The surface that the binder covered on YabA, a replication initiation control protein from Staphylococcus epidermidis, combined helices with loops. The helices mixed leucines and methionines with charged residues, while the loops carried prolines, glycines and phenylalanines.

Target sequence: MNRNELFERLMKLEHHVEQLTTDMSELKDLTVELVEENVALQVENENLKRLMNKTEESVETHLDKDNYKHVKTPSPSKDNLAMLYREGFHICKGELFGKHRHGEDCLLCLNVLSD

Starting binder, an 88-residue helical minibinder: SALEELERELREENEALLRVQARFLAETGDLAEVMLTHDIIIAEKRRRARREKNPEVRRVLRKVLRQFRDGFWERILEYLEEERRAAQ

Computed backbone of the complex, before any changes:
């Protein structure tokens, strides 16, 4: 490979890194926008819950439950959870998620994996 | 100090989490899964910081969480490059 070919390859690689950086920035901006929308929806949901709770006890007869299309709550894939557990982290729901297990097994985490 | 030791331990834990996610990304190419998992980890760490009663400890938790959130993409790219070189 002559010097001109090496230089052209380096410039091409540099261009690809710049493109990846731009794409990452755009993804980050989109992610922030989605988080902001999620927070706004959570606030709206809490306000609706307060209004419904002012008519306490009557909320129990909710006819719309049968007609709801359940939006699936996203969760990490079993493959990703298994990798996290193998690498020494908790994957059970709650306070321990993402903390070190320090070599101990966790029955709650193992239940998540066996599901 | 004890607070500096805690901060170091939290940073090391966070870096280990990122390395696992970079390996997952290198093996599967599933960026959406990595983003989702990162968001869940952030939410849990934020929840822990809110529940901490000691203001000095809470400040450290929030500082480390901010660094983990803000530096995510740069560190993921760094670790992904390391995984690619190790696979040579």
């Amino acid at each position: 490979m002559n010097r001109n070919e090496l230089f052209e390859r380096l410039m091409k690689l540099e261009h690809h890194v710049e493109q990846l950086t731009t794409d990452m920035s755009e993804l980050k901006d989109l992610t922030v926008e989605l988080v902001e929308e999620n927070v706004a929806l959570q606030v709206e949901n809490e306000n609706l819950k307060r209004l419904m709770n002012k008519t306490e006890e009557s909320v129990e007869t909710h006819l719309d439950k049968d007609n709801y299309k359940h939006v699936k709550t996203p969760s990490p894939s079993k493959d990703n959870l298994a990798m996290l557990y193998r690498e020494g982290f908790h994957i059970c729901k709650g306070e321990l998620f993402g903390k070190h297990r320090h070599g101990e097994d966790c029955l709650l985490c193992l239940n998540v994996l066996s599901d | 100090s004890a607070l500096e030791e805690l901060e170091r331990e939290l940073r090391e834990e966070n870096e280990a989490l990122l390395r696992v996610q970079a390996r997952f990304l290198a093996e599967t190419g599933d960026l959406a899964e990595v983003m989702l998992t990162h968001d869940i980890i952030i939410a849990e760490k934020r929840r822990r910081a809110r529940r901490e009663k000691n203001p000095e400890v809470r400040r450290v938790l929030r500082k480390v969480l901010r660094q983990f959130r803000d530096g995510f993409w740069e560190r993921i790219l760094e670790y992904l490059e390391e995984e690619r070189r190790a696979a040579q």

All structures and binding outcomes here came from computation, not experiment. Each design was made from the best one so far, called the baseline, and compared with it.

The binder was first changed by H38F, in helix 2, with no net effect on predicted binding. Neither version could be placed reliably on the target, so there were no contacts to compare.

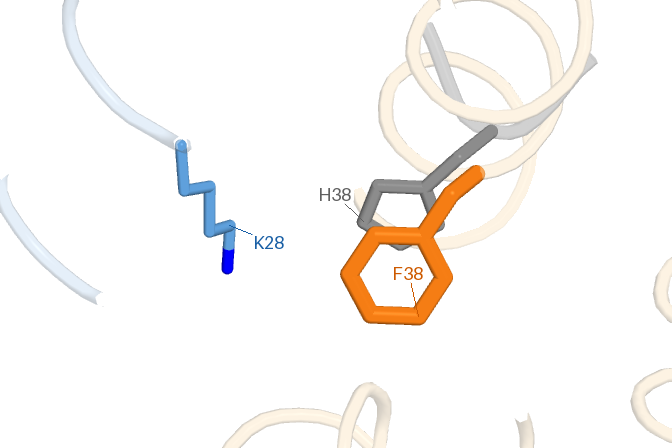
H38F near target Lys28, with the old side chain gray, the new one orange and the target's residues blue. Only one of the repeated predictions is pictured each time, with dashes for its possible hydrogen bonds; the description keeps to bonds found in a majority of the models.

E27Q, in helix 1, was predicted to be neutral as well. Removing this charge still left the binder without a settled position.

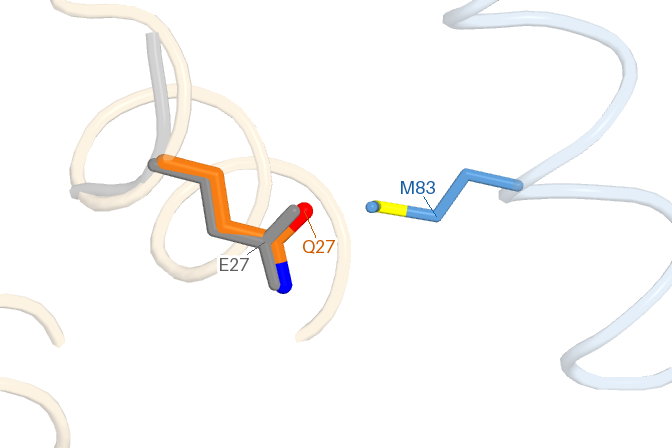
E27Q with target Met83.

For T37I with I41L, the computed verdict was improved binding. The binder now had a defined position, with both helix 2 replacements at the interface: Ile37 lay against target Pro76 and Leu84, and Leu41 against target Phe97. Losing threonine's hydroxyl plausibly suited this nonpolar patch, though neither replacement was tested alone. The design became the baseline.

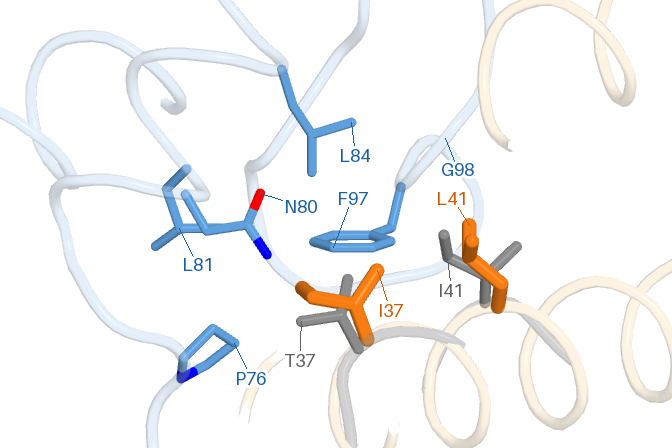
T37I and I41L with target Pro76, Leu84 and Phe97.

The binder bearing D70E was expected to stick as well as the baseline, which stayed in place. Both acids at this helix 3 position touched target Arg50 and hydrogen-bonded to it through their own backbone, so the extra length apparently added little.

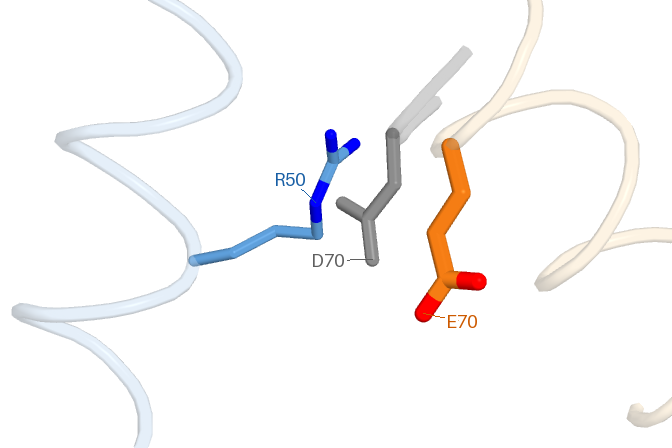
D70E with target Arg50.

With E13N, Q21N and E33L in place, the binder was predicted to fall far below the baseline. Its Glu13 had formed a salt bridge with target Lys99 and a hydrogen bond to the His100 backbone. Binder Gln21 had bonded to target Asn80, and binder Glu33 to the target's Ser77 backbone. No reliable placement remained, perhaps because shorter amides and a leucine could not maintain these polar links.

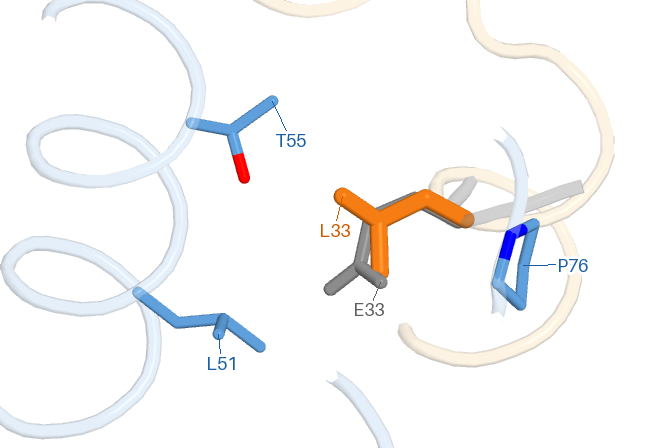
E33L with target Leu51, Thr55 and Pro76.

Modelled binding after L36F and D39R was worse than the baseline's. Binder Phe36 kept leucine's contacts with target Pro74, Ser75 and Pro76 and added Thr73. Binder Asp39 had only grazed the target, whereas arginine paired with target Glu44 and bonded to nearby backbone. However, the binder shifted and its Arg23 lost a salt bridge to target Glu87, so losses elsewhere may have outweighed the local gains.

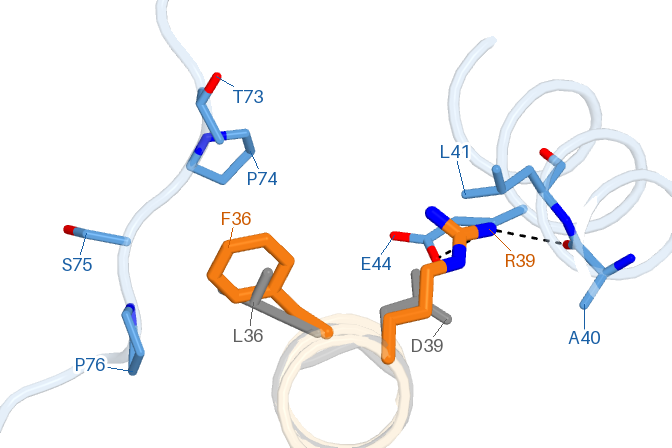
L36F and D39R with target Leu41, Glu44, Pro74 and Pro76.

The replacements V20I, R23K and D70E together brought no net change in predicted binding. Binder Ile20 added target Phe89 to valine's contacts with Met83, Leu84 and Glu87. In the shifted binder, Lys23 only brushed target Glu87, and Glu70 had no lasting partner. Gains and losses may have cancelled.

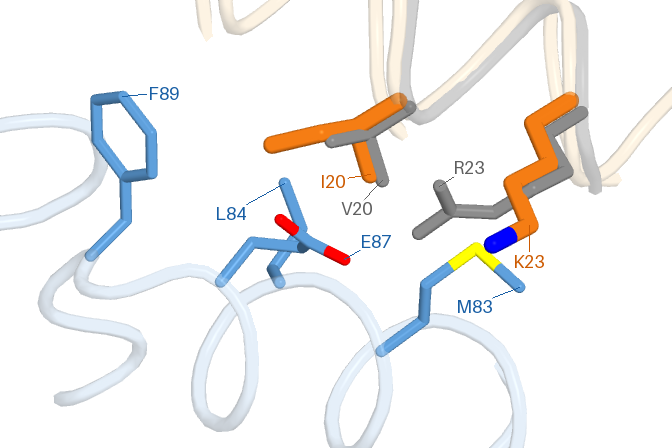
V20I and R23K with target Met83, Leu84, Glu87 and Phe89.

V20A, F24Y and I37L were jointly predicted to be detrimental. Binder Tyr24 kept the ring's contacts with target Asp79, Asn80 and Met83 and added a hydrogen bond to Ser77, while binder Leu37 additionally reached target Phe97. The small Ala20, however, lost target Met83 and Leu84. That lost packing was a plausible cause, although it was not isolated.

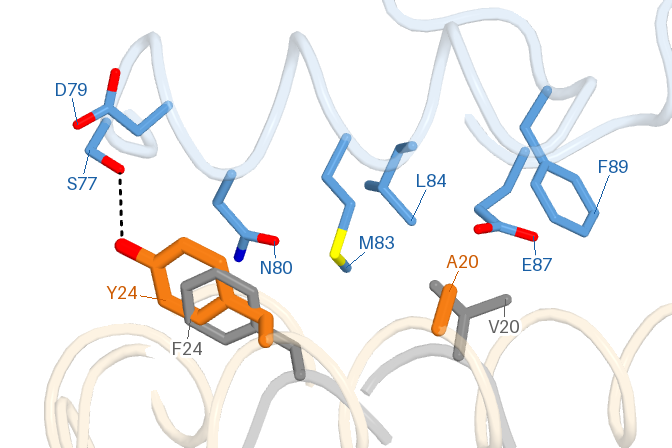
F24Y and V20A with target Ser77, Asn80, Met83 and Leu84.

For I40L with L77E, the computed verdict was essentially unchanged binding. Binder Leu40 touched target Pro76 and Phe97, as isoleucine had. The binder shifted, and its position 77 exchanged packing against target Glu36 and Val39 for a salt bridge with Lys28, apparently an even trade. The baseline still carried only T37I and I41L.

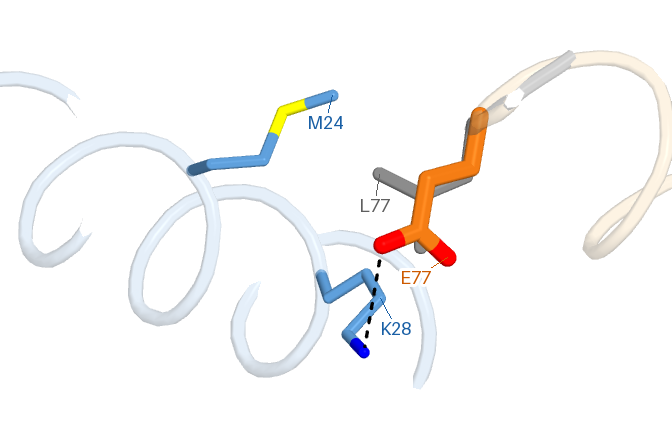
L77E with target Met24 and Lys28.

The binder bearing H38F, tried again in this background, was expected to stick better than the baseline. Neither histidine nor phenylalanine made lasting contact with the target, so direct contacts did not explain the gain. Elsewhere, binder Arg48 came against target Glu95, and binder Arg46 lost its salt bridge to target Asp64. H38F was kept, and it showed that a replacement's effect could depend on the rest of the sequence.

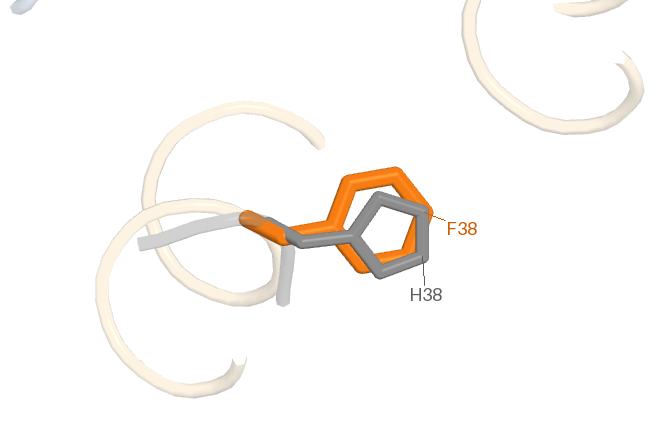
H38F, with no target residue near enough to draw.

With L41Y and R69Y in place, the binder was predicted to underperform the baseline severely, and its position became uncertain. Binder Leu41 had rested on target Phe97, whereas binder Arg69 had no steady partner. A bulky tyrosine crowding the Phe97 site was therefore the likelier cause, though either replacement could have contributed.

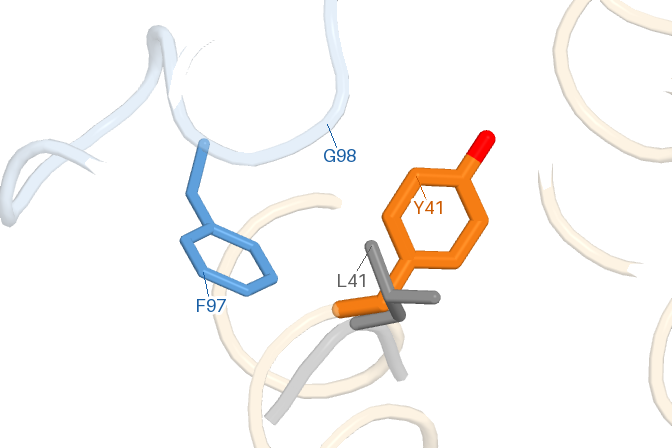
L41Y with target Phe97 and Gly98.

Modelled binding after L36F, E44S and D70L was better than the baseline's. Binder Phe36 covered the same target stretch as leucine, Pro74 to Pro76. Binder Glu44 had hydrogen-bonded to the backbone of target Glu95, while serine bonded to the backbones of Gly94, Glu95 and Phe97, perhaps because its small size allowed a closer approach.

Binder position 70 gave up its backbone bond to target Arg50, and the leucine settled against target Glu37, Ala40 and Leu41, a site where an acid would probably be repelled or poorly hydrated. The binder also shifted, bringing its Leu31 onto target Leu48, Leu51 and Met52. All three replacements entered the baseline.

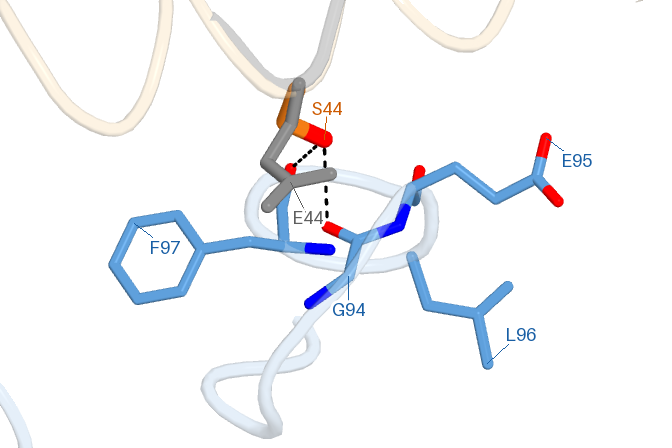
E44S with target Gly94, Glu95, Leu96 and Phe97.

The binder was next changed by Q21K and F24H, and a large predicted impairment followed. Its Gln21 had hydrogen-bonded to target Asn80, and its Phe24 had covered target Asp79, Asn80 and Met83. Afterwards it could not be placed with confidence. A new charge and a smaller, more polar ring probably suited this shared patch poorly.

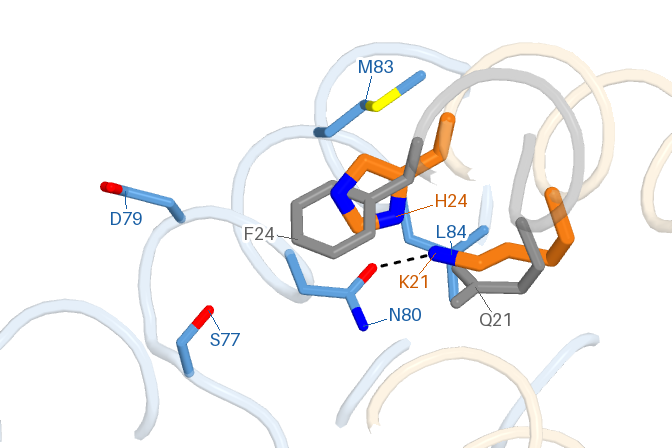
Q21K and F24H with target Asp79, Asn80 and Met83.

L18I, I40L and L61K were predicted to be neutral together and were not kept. Binder positions 18 and 61 had no lasting target contact before or after, and Leu40 retained target Phe97 while adding Pro76. The directly affected packing thus changed little, although some contacts rearranged elsewhere.

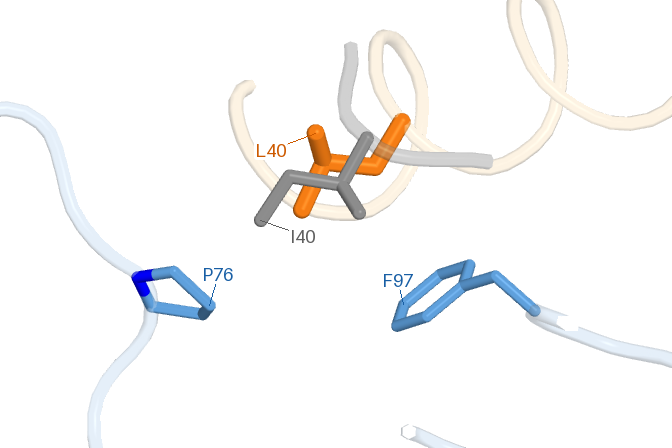
I40L with target Pro76 and Phe97.

For L70S, the computed verdict was weakened binding. Serine lost leucine's contacts with target Glu37, Ala40 and Leu41, and the binder shifted, taking its Leu31 off target Leu48 and Leu51. As a single replacement, this was direct evidence for the value of binder Leu70, presumably through its nonpolar bulk.

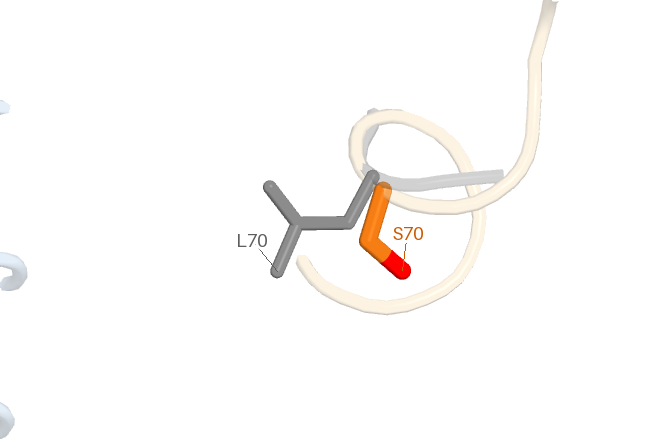
L70S, with no target residue near enough to draw.

The binder bearing M35R was expected to stick less well than the baseline. Both side chains touched target Leu48, but arginine brought a charge to a nonpolar neighbour, which may have been costly. Binder Leu31 also lost that target leucine, and binder Glu13 lost its salt bridge to target Lys99.

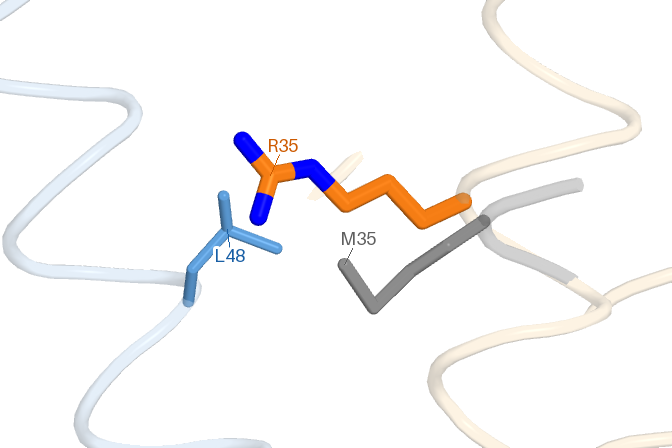
M35R with target Leu48.

With E33Q and R66H in place, the binder was predicted to trail the baseline. Binder Gln33 kept the bond to the target's Ser77 backbone and added one to Ser75, but lost contact with Asn80. Binder Arg66 had formed a salt bridge with target Glu37, whereas histidine merely touched Glu36, and nearby binder Leu70 lost part of its packing. Either replacement could have been responsible.

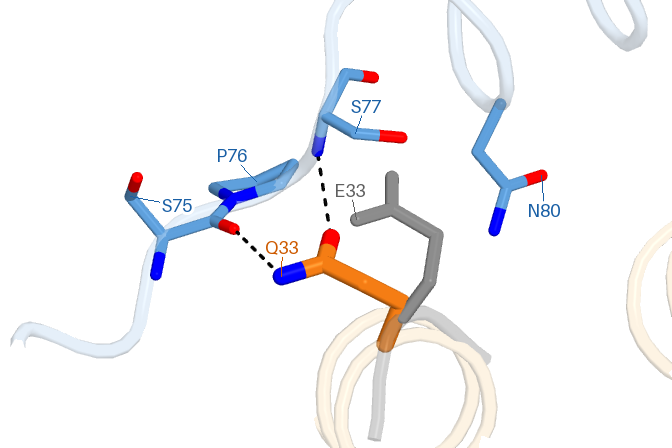
E33Q with target Ser75, Pro76, Ser77 and Asn80.

Modelled binding after I40L, S44E and L70D was far worse than the baseline's. Binder Glu44 touched target Phe97 but made none of serine's backbone bonds. The binder shifted, and its Asp70 paired with target Arg50 instead of covering leucine's patch. Since Leu40 kept its contact with target Phe97 and had been tolerated in other combinations, the two restored acids were the likely cause.

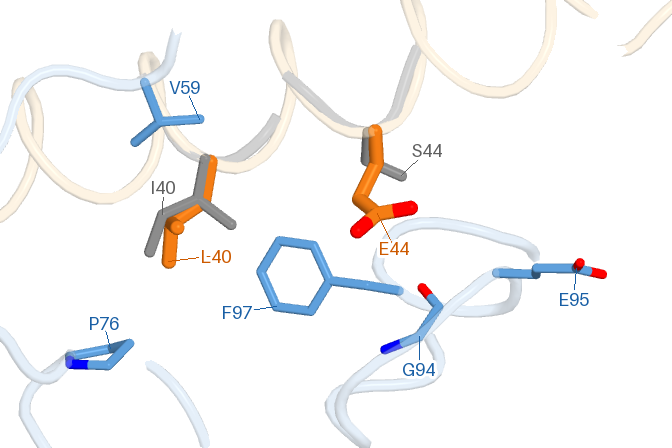
S44E and I40L with target Pro76, Gly94, Glu95 and Phe97.

The best design overall carried L36F, T37I, H38F, I41L, E44S and D70L. It was predicted to bind far better than the start, with moderate confidence in the modelled interface.

Final sequence: SALEELERELREENEALLRVQARFLAETGDLAEVMFIFDILIASKRRRARREKNPEVRRVLRKVLRQFRLGFWERILEYLEEERRAAQ

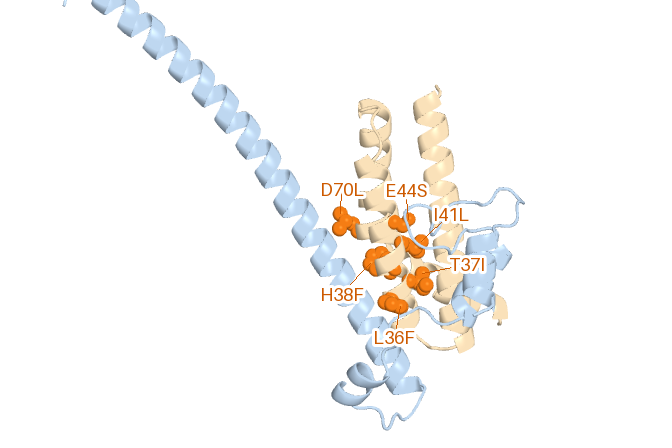
The final complex, with the target pale blue, the binder pale orange and side chains that differ from the start as orange spheres.

Taken together, the predictions favored a nonpolar face on binder helix 2, with Phe36, Ile37, Ile40 and Leu41 covering the patch around target Pro76, Leu84 and Phe97. Beside it, they favored a small hydrogen-bonding residue at binder position 44, facing the target's loop backbone, although these choices were tested only in combinations. Single replacements supported leucine at binder position 70 against target Ala40 and Leu41, methionine over arginine at 35 against target Leu48, and phenylalanine at 38 for reasons that remained unclear.

Around this core, the favored binder kept Val20 and Phe24 against target Met83, while its Glu13, Gln21 and Glu33 made polar links to target Lys99, Asn80 and Ser77, respectively. The predictions argued against combinations that disturbed those links, shrank binder position 20 or put tyrosine at 41, and against restoring acids at binder positions 44 and 70.